The target is the ribosomal silencing factor RsfS from Bacteroidota.

Target sequence: MDKLIETIVSAIEDKKGKNIVSLDLSGFDGAICSHFVVCNADSTTQVCAIAAEIEEKVFEKLGEKVWRIEGQQNGVWVAMDYVDVVVHIFQTELRSFYKLEELWADAPLVKYEYEE

Starting minibinder: ETFLEYIARTESREELEGLVDSARYLVRTLRSWVRRNRRGAEGASEKLKRAFRRAEALLAEFEEPYRVLKEKLAAM

Computed backbone of the complex, before any changes:
């Protein structure tokens, strides 16, 4: 679990993804997955580049194939389903409209800081 | 800026198509979560019940923007 999230976050950082957080959903009985990883990028091209980097790095380092990817062709909101972890990559404006963190406000949240 | 205001100033067909697709995915996902809550809510923790109530609220909040998106794209 920690290695998968670690690898995902590293890939996001490599492609300059912003505002990276993880949400620990494992304390919710009946939850769909154990973690969300959420970030945003300012362009649809950058969103797609982040998704591609995650897929490549996770497979190269961990041998894990993504189960399902949604939204890849438009880059407005890409969801990458690794079963226990779901990655959500938003175009910046949509992240605030879709309120994903607010929906799961009771989940423990980790912010991933990086040098500016 | 509200989502309705953002939709109103979006003029690109390609951008509107992306917004429609993502809103459809959100709505389908929220409906699935709300349905699971109704079927399995008895015995669920209070924090899970709160999360599903927020999902119901968000779904209701998105009904108008989603309709407006679809109408705007169809009118182009």

All structures and binding effects here are computed rather than measured, and they may be mistaken.

## Candidate 1

Q: What happens when the starting binder takes Y6→R, G18→Y, S22→T and L26→Y together?

A: Predicted binding is much weaker, so the starting design remains the parent, the design on which edits are made. In the parent, binder Y6 rests against target E93 and F97, while binder S22 and L26 cover target W77 and Y98. The candidate cannot be placed reliably on the target, and no single edit can be blamed.

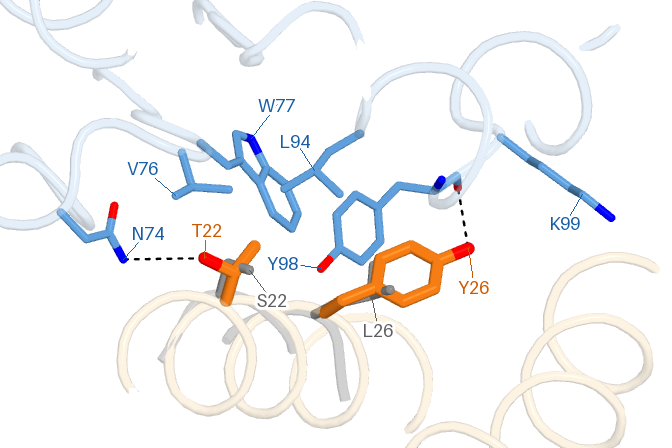
S22→T and L26→Y near target W77 and Y98, with old side chains in gray, new ones in orange and target residues in blue. Here and below, any dashes link polar atoms that lie close in one sampled model; the text counts only contacts that most of the models share.

## Candidate 2

Q: How do two hydrophobic replacements, R36→L and A51→M, fare?

A: The pair is predicted to diminish binding and is dropped. Binder L36 packs against target I32, which the arginine only grazes, and binder M51 meets target W104 as the alanine does. These contacts do not explain the decline.

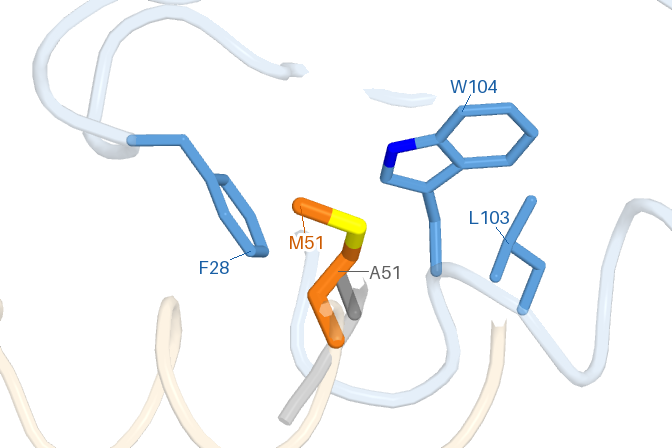
A51→M beside target F28, L103 and W104.

## Candidate 3

Q: What does A51→L, in the binder's third helix, do alone?

A: It is predicted to be very damaging, and the parent stays. The alanine's methyl group sits against target W104, whereas leucine yields no dependable model of the complex. There is probably too little room here for a bulky, branched side chain.

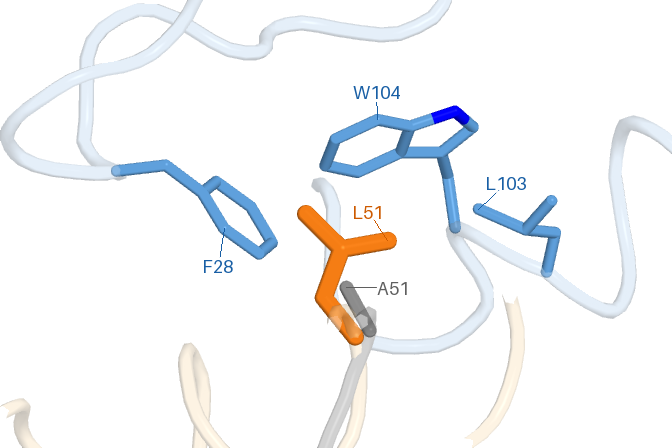
A51→L laid onto the parent's pose, with target F28, L103 and W104.

## Candidate 4

Q: What follows from R50→Q and F62→A, both in the third helix?

A: The modelled interaction gets weaker, and neither edit is kept. Glutamine gives up the salt bridge to target D106, and alanine no longer reaches target F97 and Y98. The binder shifts, gaining contact with target V76 but losing some with W77 and Y98. Either edit could be responsible.

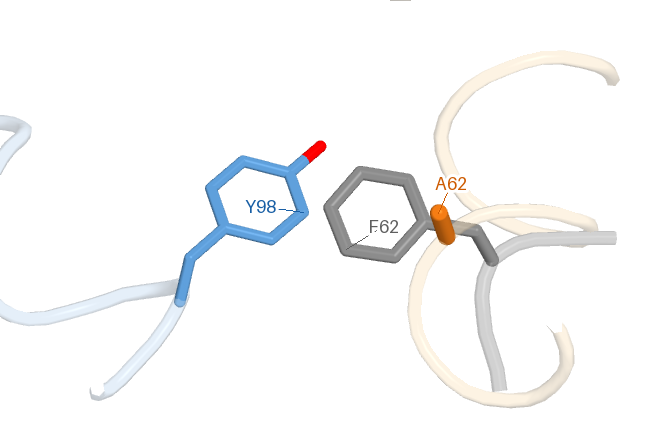
F62→A near target Y98, with the parent laid onto the new pose.

## Candidate 5

Q: How does the binder respond to F3→Q and E61→Q?

A: It is predicted to bind far worse, so the parent stands. Binder F3 normally lies against target F97 and Y98, and binder E61 pairs with target K99. Glutamine offers neither an aromatic face nor a negative charge, which may be why no convincing bound arrangement emerges.

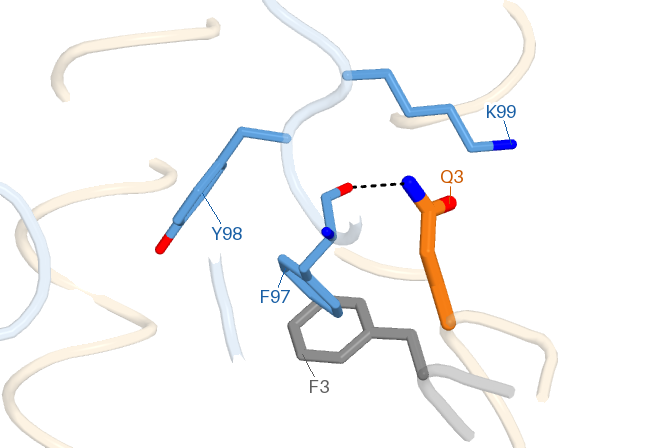
F3→Q with target F97, Y98 and K99.

## Candidate 6

Q: What is the combined effect of Y6→F, A23→K, L26→V and F62→L?

A: Predicted binding is weaker, and the set is discarded. Binder F6 and V26 retain their positions' packing partners. However, binder position 23 loses its backbone hydrogen bond to target Y98, and binder L62 touches Y98 but misses target F97. New packing elsewhere apparently fails to compensate.

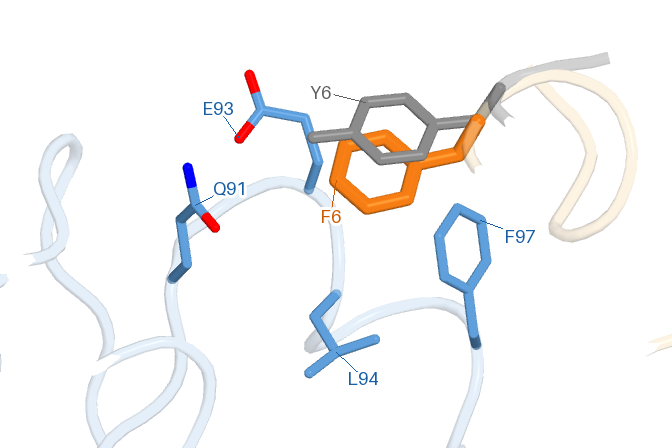
Y6→F among target Q91, E93, L94 and F97.

## Candidate 7

Q: What does E15→Y do in the binder's second helix?

A: It is predicted to boost binding, and this candidate becomes the parent. The glutamate has no consistent partner on the target. Tyrosine packs against target T44 and V76 and hydrogen-bonds to target Q91. A ring tipped with a hydroxyl seems well suited to this patch of mixed polar and nonpolar groups.

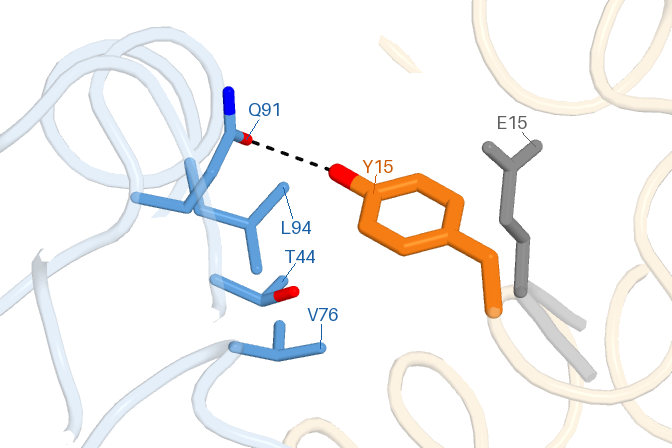
E15→Y with target T44, V76, Q91 and L94.

## Candidate 8

Q: Where do T2→G, R50→E, A51→G and R54→L take the new parent?

A: The modelled interaction gets much weaker, and all four are dropped. Binder R50 and R54 both form salt bridges with target D106 in the parent. The edits remove those positive charges, introduce a negative one and delete the methyl group facing target W104. Charge repulsion is a plausible contributor, though the candidate has no trustworthy pose to check it against.

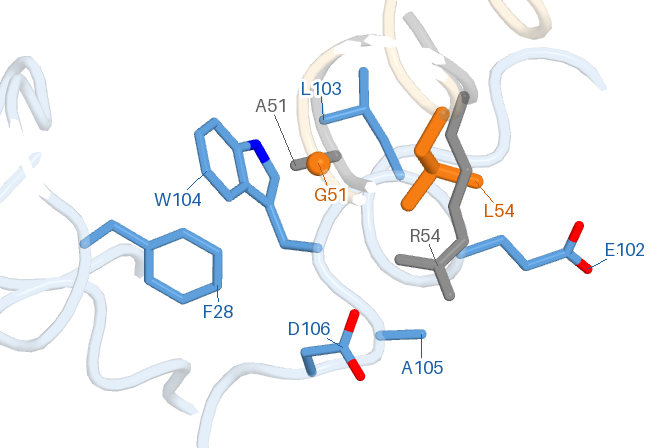
R54→L and A51→G laid onto the parent's pose, near target L103, W104 and D106.

## Candidate 9

Q: How does Y25→I, in the middle of the second helix, turn out?

A: The candidate is predicted to bind worse, so tyrosine stays. Its ring spans target E70, W77 and A79, while isoleucine reaches only W77. Binder A55 also loses touch with target L103. The site appears to reward a long, flat side chain over one that is simply hydrophobic.

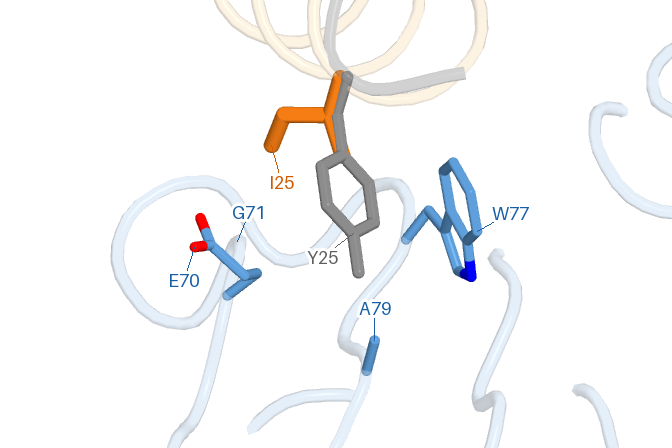
Y25→I against target E70, W77 and A79.

## Candidate 10

Q: What comes of combining E1→L, F3→L, D21→V and L30→Q?

A: Together they are predicted to diminish binding sharply, leaving the parent unchanged. Binder L3 holds on to target F97 but not Y98, and binder S22 and A23 also lose contacts with Y98. The other edited positions only skim the target before and after. Poorer coverage of that tyrosine may matter, but the four effects cannot be separated.

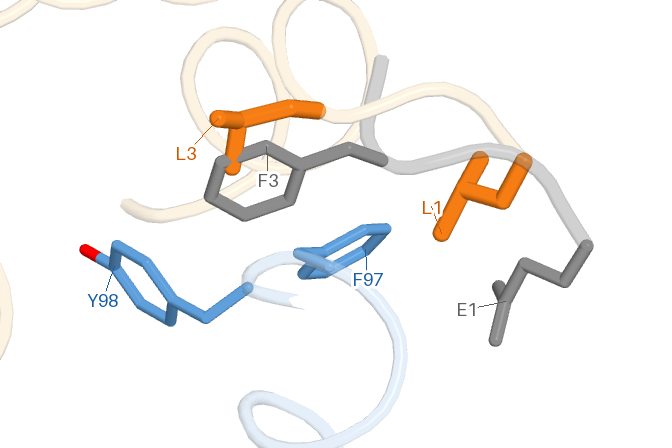
F3→L and E1→L beside target F97 and Y98.

## Candidate 11

Q: How does the set Y6→I, G18→K, L26→F and R54→N perform?

A: It is predicted to be advantageous, and all four edits join Y15 in the parent. Binder I6 adds target L94 to its position's contacts with E93 and F97. Binder K18 meets target N74 through packing and a backbone hydrogen bond, and binder F26 brings a ring to target W77 and Y98. Binder N54 trades the salt bridge with target D106 for hydrogen bonds to the backbone of target E102 and L103.

Elsewhere, binder R9 gains a salt bridge to target E93, while some contacts with target T44 and Y98 disappear. The credit belongs to the set as a whole.

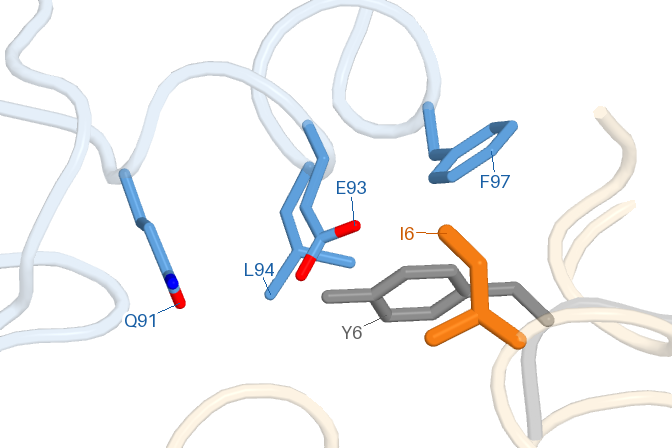
Y6→I with target Q91, E93, L94 and F97.

## Candidate 12

Q: What does A51→L do in this updated parent?

A: Predicted binding is again much weaker, and alanine is retained. This time the leucine can be placed, touching target F28, L103 and W104. But binder L30 and L48 lose their packing against target L103 and F28, respectively, and binder N54 loses its hydrogen bond to L103. The larger side chain seems to act as a wedge, gaining contacts at the expense of the surrounding interface.

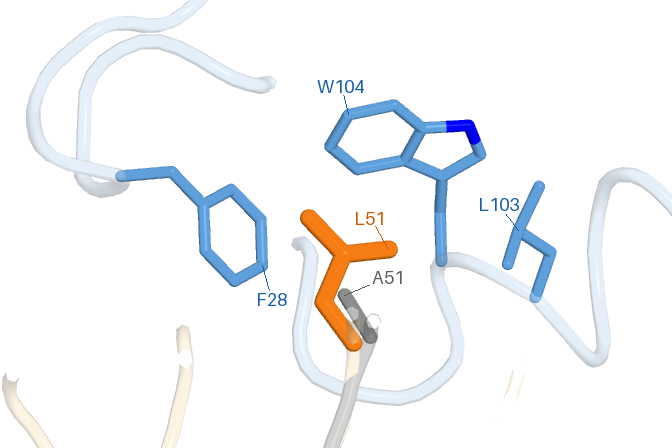
A51→L amid target F28, L103 and W104.

## Candidate 13

Q: What happens with F3→I, Y15→W, E61→Q and F62→V?

A: The combination is predicted to be highly damaging and is set aside. It removes the rings that binder F3 and F62 place against target F97, the binder tyrosine that hydrogen-bonds to target Q91 and E93, and the charge that pairs with target K99. Any of these could matter, and the modelled complex is too uncertain to say which.

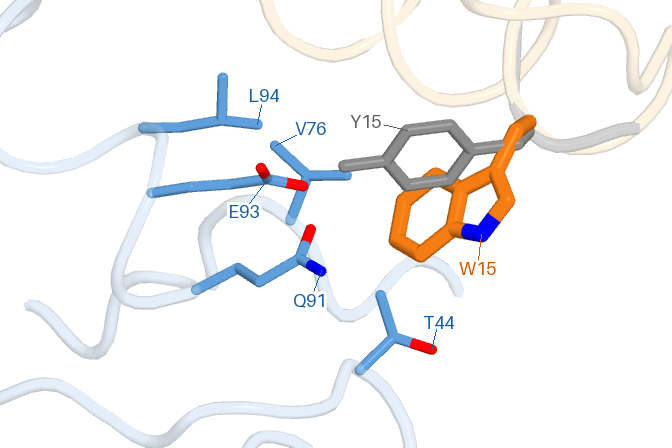
Y15→W laid onto the parent's pose, near target T44, V76, Q91 and E93.

## Candidate 14

Q: How do the aromatic replacements N37→F and F62→W fare?

A: The modelled interaction gets stronger, and both are carried forward. Binder F37 reaches target W104, where asparagine makes no lasting contact. Binder W62 preserves the packing against target F97 and Y98 and adds a hydrogen bond to the F97 backbone, something tryptophan's ring NH can offer and phenylalanine's ring cannot. Binder W33 also gains contact with target F36, L100 and L103, although binder L30 and L48 lose some packing. Either edit, or both, may drive the gain.

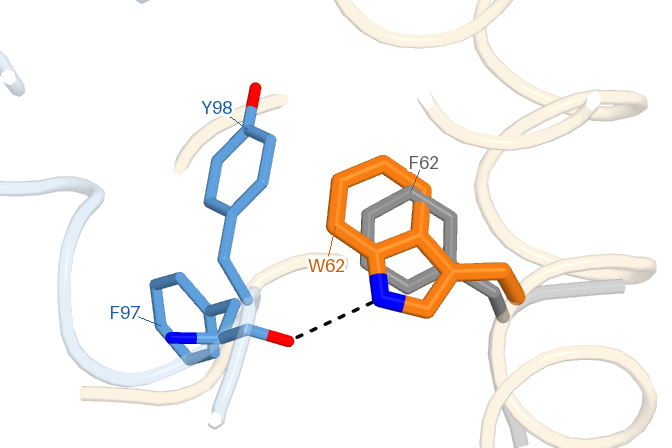
F62→W next to target F97 and Y98.

## Candidate 15

Q: What is the effect of L19→W with K47→V?

A: This candidate is predicted to bind far worse and is not kept. Despite its size, binder W19 contacts target L94 alone, whereas leucine also reaches V76. Binder V47 stays against target F28 and D106 but cannot reproduce lysine's hydrogen bond to the backbone of target G27. Binder S22 loses its hydrogen bond to target N74 too, so the penalty could arise at either site.

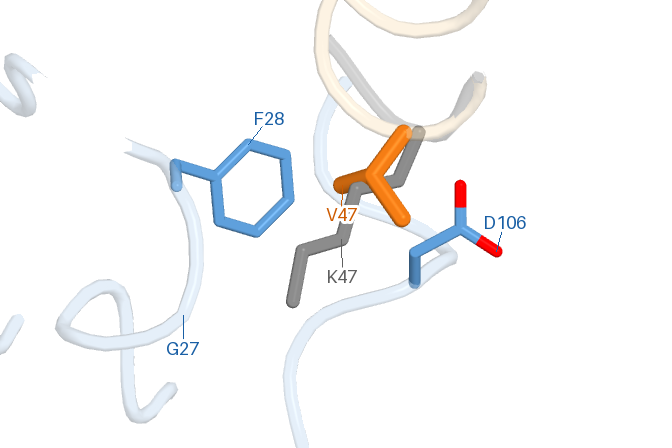
K47→V with target G27, F28 and D106.

## Candidate 16

Q: What does F26→V do by itself?

A: Predicted binding is weaker, so phenylalanine stays. Valine still touches target W77 and Y98, while binder S22 switches its hydrogen bond from target N74 to Y98. The smaller side chain probably fills the space beside these two rings less completely.

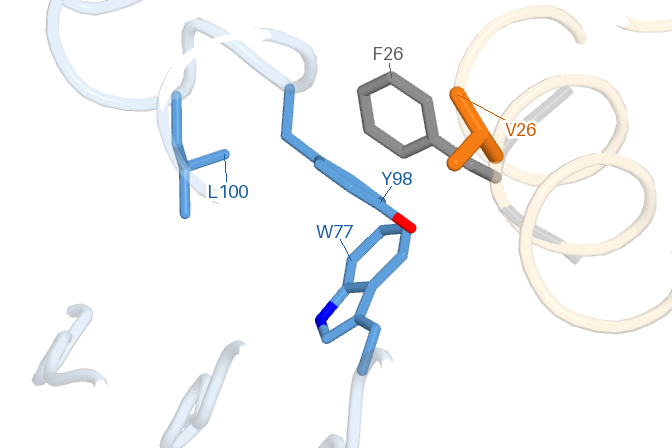
F26→V near target W77, Y98 and L100.

## The best design

Candidate 14 is the overall best and is predicted to bind far better than the start. It carries Y6→I, E15→Y, G18→K, L26→F, N37→F, R54→N and F62→W, and its interface is modelled with confidence.

Final sequence: ETFLEIIARTESREYLEKLVDSARYFVRTLRSWVRRFRRGAEGASEKLKRAFRNAEALLAEWEEPYRVLKEKLAAM

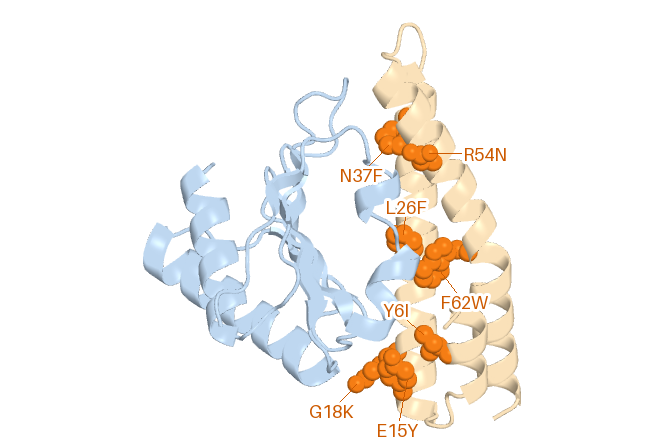
The whole final complex, with the target in pale blue, the binder in pale orange and side chains that differ from the start as orange spheres.

## What RsfS wants from a binder

The predictions favor broad hydrophobic coverage of the target's aromatic residues. Binder F3, I6 and W62 gather around target F97, binder Y25 and F26 cover target W77, and binder F26 and W62 share target Y98. Binder W33, F37 and A51 meet target W104. Single edits give the clearest preferences: tyrosine over glutamate at binder position 15, tyrosine over isoleucine at 25, phenylalanine over valine at 26, and alanine over leucine at 51.

Around this packing, the favored design matches charges, pairing binder R9, R50 and E61 with target E93, D106 and K99, respectively. Binder R36, K47, N54 and W62 supply hydrogen bonds to the target's backbone. These preferences are less certain, because none is tested alone.

Above all, the predictions argue against crowding binder position 51 or replacing the rings at 25 and 26 with smaller branched side chains. More tentatively, since the evidence comes from combined edits, they discourage removing the rings at binder positions 3 and 62 or the charged side chains at 47, 50 and 61.